Designing a minibinder for two helices and a loop on acylphosphatase

The surface this binder covered, on an acylphosphatase from Apocrita, was made of two helices and nearby loops, with aromatic and aliphatic side chains bordered by polar ones. Every structure and outcome here was computed, and none came from a binding measurement.

The target sequence: MQAVDDPLCREPLISVEFEVFGKVQGVYFPKYVKDICLQLKICGWVKNSKTGTILGKMQGPRALVDQMAQWLTSVGSPGSEIHHCEFTNWETVTKQQYQGFMIRF

The 90-residue starting binder: QEEEEQRERERRLLEALEALKREIKEYIRKNAENEKKRKMARSFAAQADALIKFFKRFRRKGKMSSITLPFLWLMFRIEAKDFRKAFISQ

The binder's second helix lay along the target's Val75 and the loop after it, while its third reached the target's Tyr32, Trp71 and their neighbors. A script chose the edits, applying each step to the running best.

The first step combined Met75Asn and Glu79Leu in the third helix, and the design ranked higher. Met75 had rested against the target's Tyr32, Trp71, Ser77 and Pro78. Asparagine kept the Tyr32 contact and hydrogen bonded to the target's Trp71 and Gly76 backbone. Leu79 only grazed Tyr32, giving up glutamate's hydrogen bond to it and a salt bridge to the target's Lys31. The new bonds may have outweighed those losses, though neither edit was tested alone. Both were carried forward.

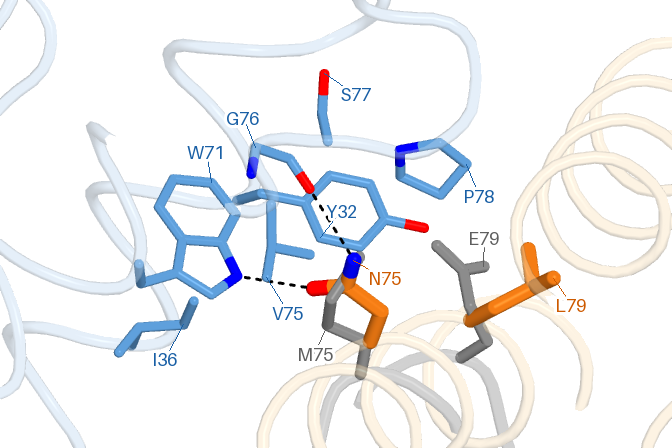
Met75Asn and Glu79Leu near the target's Tyr32, Trp71 and Gly76, with old side chains gray, new ones orange and target residues blue. The close-ups each come from a single predicted structure, whose polar contacts are dashed; the description keeps to bonds found in a majority of the models.

Ile67Met, in the same helix, left the ranking about level. Methionine settled against the target's Gln70, which isoleucine had only brushed, but the extra contact brought no evident gain and was not kept.

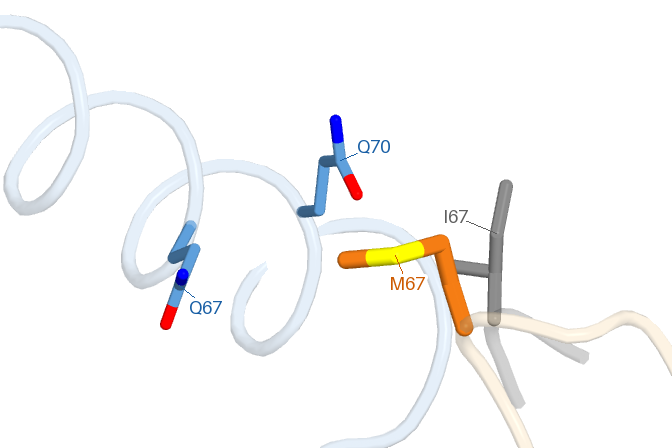
Ile67Met beside the target's Gln67 and Gln70.

Gln47Leu with Leu51Ala, both in the second helix, was computed to be highly unfavorable. Gln47 had leaned on the target's Tyr28 and hydrogen bonded to its Tyr32, while Leu51 skimmed its Pro78. The variant could not be placed reliably, leaving no new contacts to interpret.

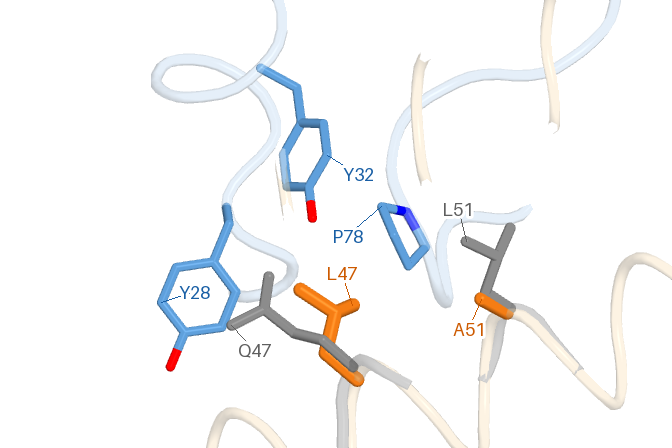
Gln47Leu and Leu51Ala laid onto the earlier pose, with the target's Tyr28, Tyr32 and Pro78.

Phe54Leu, further along that helix, was predicted to destabilize the complex. The phenyl ring had packed against the target's Val75, and the smaller leucine hardly reached it. The binder shifted, and its Phe71 lost the target's Gln70 and Val75, suggesting that leucine supplied too little to hold the pose.

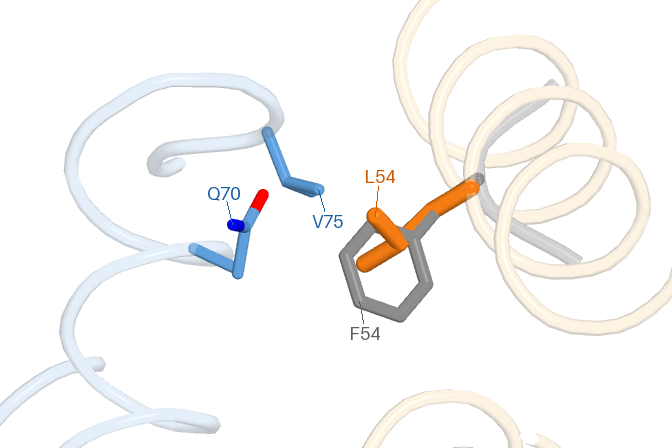
Phe54Leu near the target's Gln70 and Val75, with the old binder laid onto the new pose.

With Gln47Leu and Ile78Phe, the design was expected to be a much weaker binder. In an altered pose, Leu47 left the target's two tyrosines for its Val75, Ser77 and Pro78. In the third helix, Phe78 kept isoleucine's contacts with the target's Asp35 and Ile36 but lost Tyr32. Either edit could have been responsible.

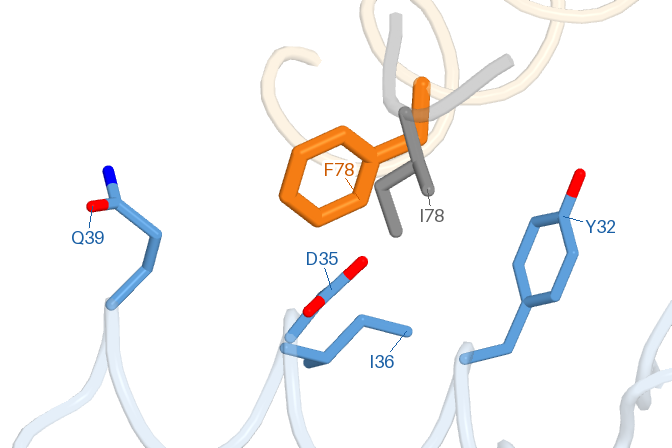
Ile78Phe among the target's Tyr32, Asp35, Ile36 and Gln39.

Leu51Arg alone ranked far lower, and no dependable pose emerged. Leucine had only just touched the target's Pro78, so lost contact explained little. A long, charged side chain may have fitted poorly here, or disturbed the binder's own packing.

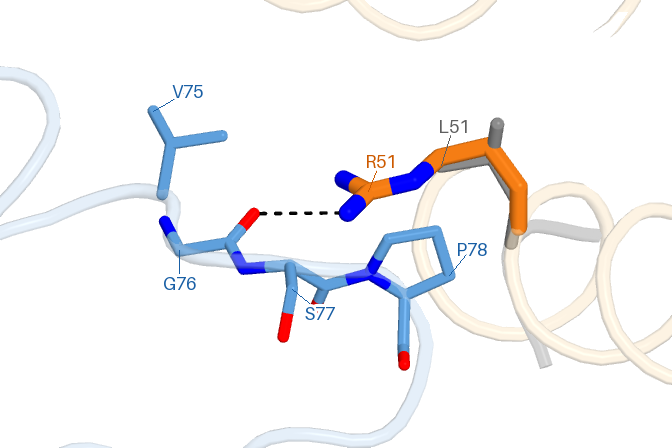
Leu51Arg beside the target's Val75, Gly76, Ser77 and Pro78.

The next step, Gln47Ala with Leu51Phe, was predicted to destabilize the complex greatly. Ala47 traded the target's tyrosines for its Pro78, and Phe51 moved onto its Val75. As the binder slid, its Phe71 again lost the target's Gln70 and Val75, so the new contacts came at the expense of established ones.

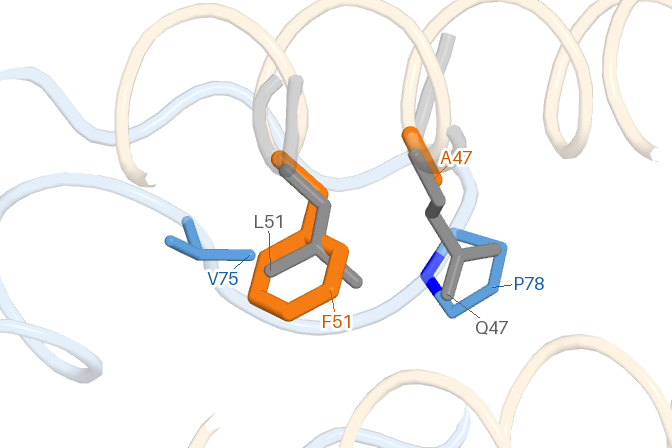
Gln47Ala and Leu51Phe near the target's Val75 and Pro78, with the old binder laid onto the new pose.

Phe71Tyr and Ile78Leu together were computed to be very unfavorable. The binder's Phe71 had nestled among the target's Gln67, Gln70, Trp71 and Val75, and its Ile78 against the target's Tyr32, Asp35 and Ile36. An added hydroxyl or different branching could each upset such packing, but the variant's placement was too uncertain to tell.

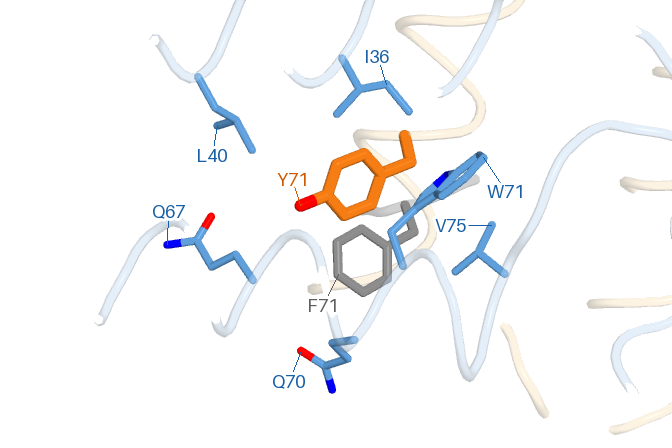
Phe71Tyr among the target's Gln67, Gln70, Trp71 and Val75.

Pairing Leu51Ile with Leu74Ala gave a design that ranked much lower. In the third helix, Leu74 had covered the target's Ile36, whereas alanine met its Gln39. Ile51 grazed the target's Val75 instead of Pro78, and the shifted binder's Gln47 left both tyrosines. Losing hydrophobic cover on Ile36 may have contributed.

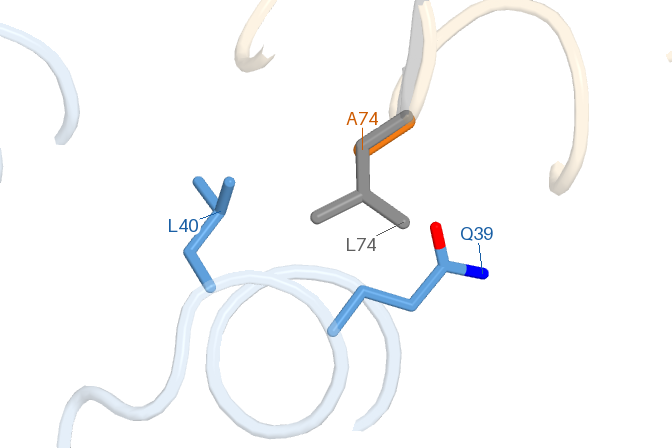
Leu74Ala near the target's Gln39 and Leu40, with the old binder laid onto the new pose.

Lys61Thr, in the second helix, was expected to make a weaker binder. Neither side chain had a lasting contact with the target, yet the pose changed and the binder's Gln47 swapped the tyrosines for the target's Gly76 backbone. Contacts at the edited position offered no explanation.

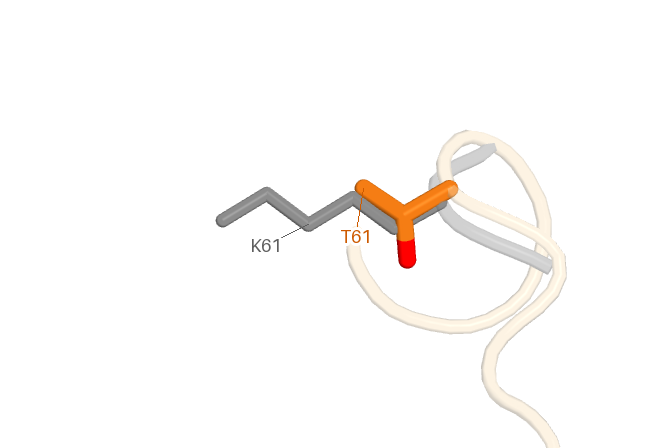
Lys61Thr, with the old binder laid onto the new pose and no target residue close enough to draw.

Leu51Ile with Asn75Ser was predicted to be strongly destabilizing. Ile51 packed against the target's Pro78, but Ser75 only brushed its Tyr32 and lost both of asparagine's hydrogen bonds. Serine was probably too short to bridge the target's Trp71 and Gly76, although Leu51Ile had now appeared in two poor designs and could share the blame.

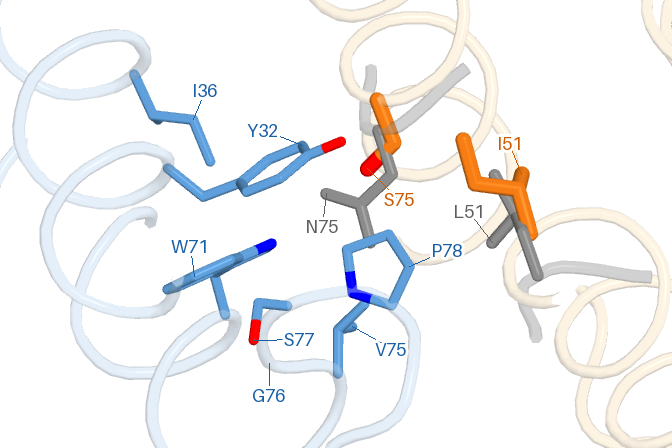
Asn75Ser and Leu51Ile with the target's Tyr32, Trp71, Gly76 and Pro78.

The design carrying Ile78Pro and Leu79Lys ranked far lower and had no trustworthy pose. Both original residues had touched the target's Tyr32, Leu79 only lightly. Proline tends to break helices, and lysine may have added positive charge near the target's Lys31, so either could have hurt.

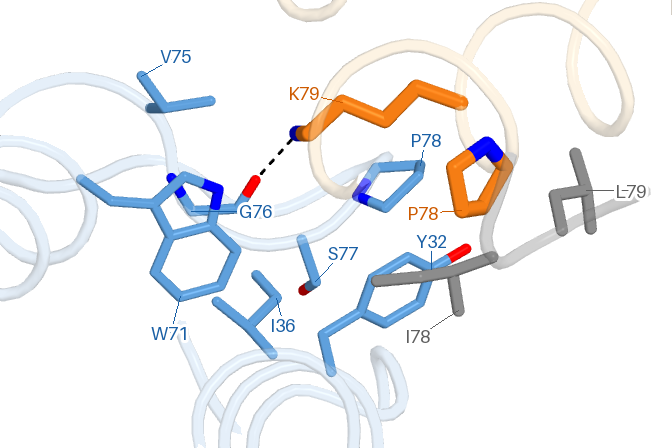
Ile78Pro and Leu79Lys with the target's Tyr32, Ile36 and Trp71.

Gln47Val was computed to be roughly neutral. The binder moved, and valine rested on the target's Pro78 in place of glutamine's contacts with Tyr28 and Tyr32. Those contacts thus seemed replaceable, a caution against blaming position 47 alone for the earlier pairs. The running best kept glutamine.

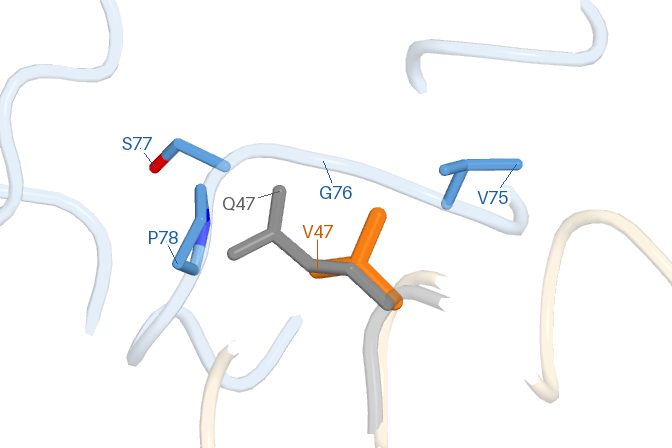
Gln47Val beside the target's Val75 to Pro78, with the old binder laid onto the new pose.

After Leu79Val, the design was expected to be a far weaker binder. Both side chains merely grazed the target's Tyr32, so the contacts did not account for the drop. Valine's poorer fit to helical structure was one possible cause.

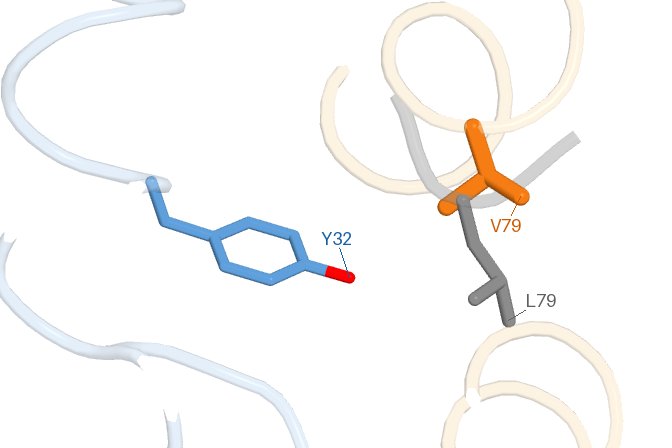
Leu79Val next to the target's Tyr32.

Phe54Lys was predicted to stabilize the complex. Where phenylalanine had packed on the target's Val75, lysine hydrogen bonded to the backbone of the target's Val75, Ser77 and Ser80, and to the Ser80 side chain. The binder's Phe58 and Thr68 also came onto Val75. Backbone carbonyls carry partial negative charge, which probably made this loop a good home for an ammonium group. The edit joined the running best.

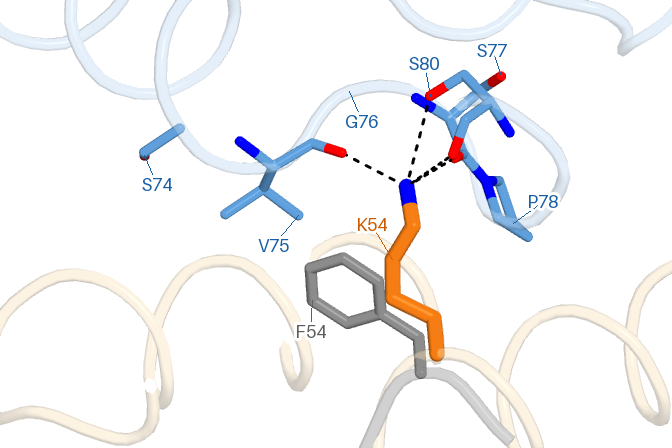
Phe54Lys at the target's Val75, Ser77 and Ser80.

Asp82Tyr, in the third helix, was computed to be very unfavorable. Aspartate had formed a salt bridge with the target's Lys31, despite lying near its like-charged Asp35. Tyrosine packed against the target's Lys31, Tyr32 and Asp35 and hydrogen bonded to Asp35, but the pose shifted. These contacts apparently could not make up for the lost charge pair and the added bulk.

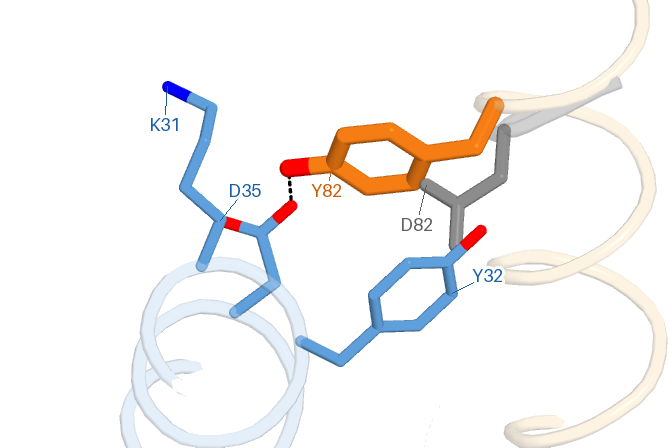
Asp82Tyr with the target's Lys31, Tyr32 and Asp35, the old binder laid onto the new pose.

Lys54Glu ranked lower. All of lysine's hydrogen bonds vanished, and glutamate only skimmed the target's Ser77, Pro78 and Gly79. A carboxylate cannot donate hydrogen bonds to carbonyls, so this supported the idea that the loop favored a positive donor.

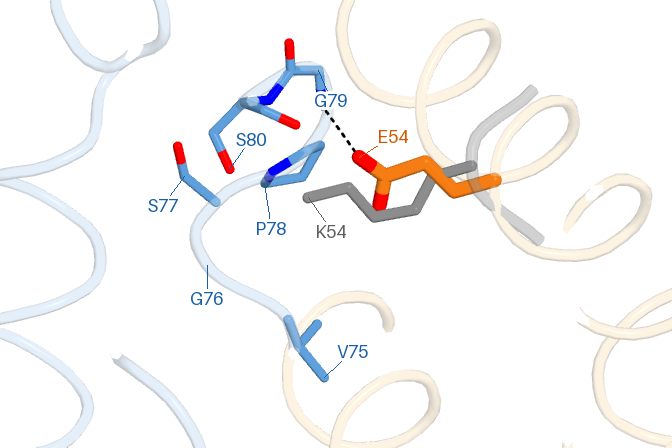
Lys54Glu along the target's loop, from Val75 to Ser80.

Glu4Ala combined with Asp82Tyr was predicted to destabilize the complex severely. Position 4, in the first helix, had no steady contact with the target before or after. Tyr82 repeated its earlier contacts, again with a shifted pose and no salt bridge, which pointed to it as the main cause.

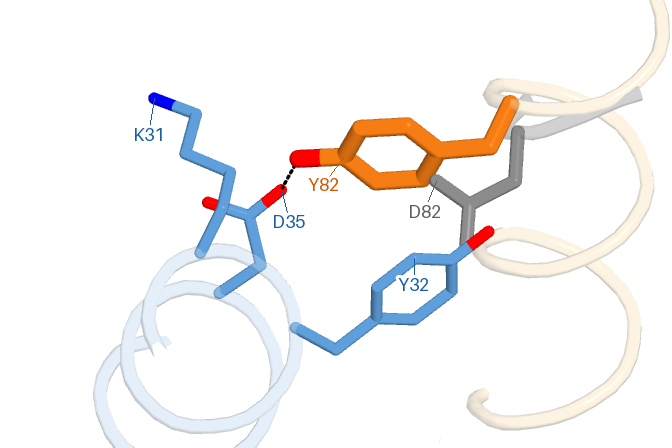
Asp82Tyr near the target's Lys31, Tyr32 and Asp35, with the old binder laid onto the new pose.

The best design overall carried Phe54Lys, Met75Asn and Glu79Leu. It ranked far higher than the start, and its interface was predicted with confidence.

Its sequence: QEEEEQRERERRLLEALEALKREIKEYIRKNAENEKKRKMARSFAAQADALIKKFKRFRRKGKMSSITLPFLWLNFRILAKDFRKAFISQ

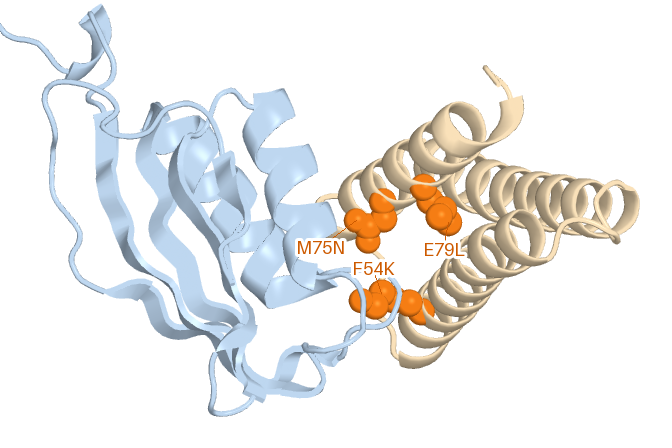
The final complex, with the target pale blue, the binder pale orange and the side chains that differ from the start as orange spheres.

For this target, the predictions favored hydrogen bond donors facing the loop, with hydrophobic packing around them. That meant lysine at binder position 54 for the target's Val75, Ser77 and Ser80 backbone, and asparagine at 75, introduced alongside Leu79, for its Trp71 and Gly76. The binder's Phe58, Thr68 and Phe71 covered the target's Val75, Ala50 and Leu51 met its Pro78, and Leu74 and Ile78 covered its Ile36, though most of these were never varied alone. Aspartate at binder position 82 paired with the target's Lys31.

Binder positions 47 and 67 tolerated valine and methionine, respectively. The predictions argued against leucine or glutamate at 54, arginine at 51, threonine at 61, valine at 79 and tyrosine at 82. Edits that shifted the pose never ranked higher, even when they added contacts.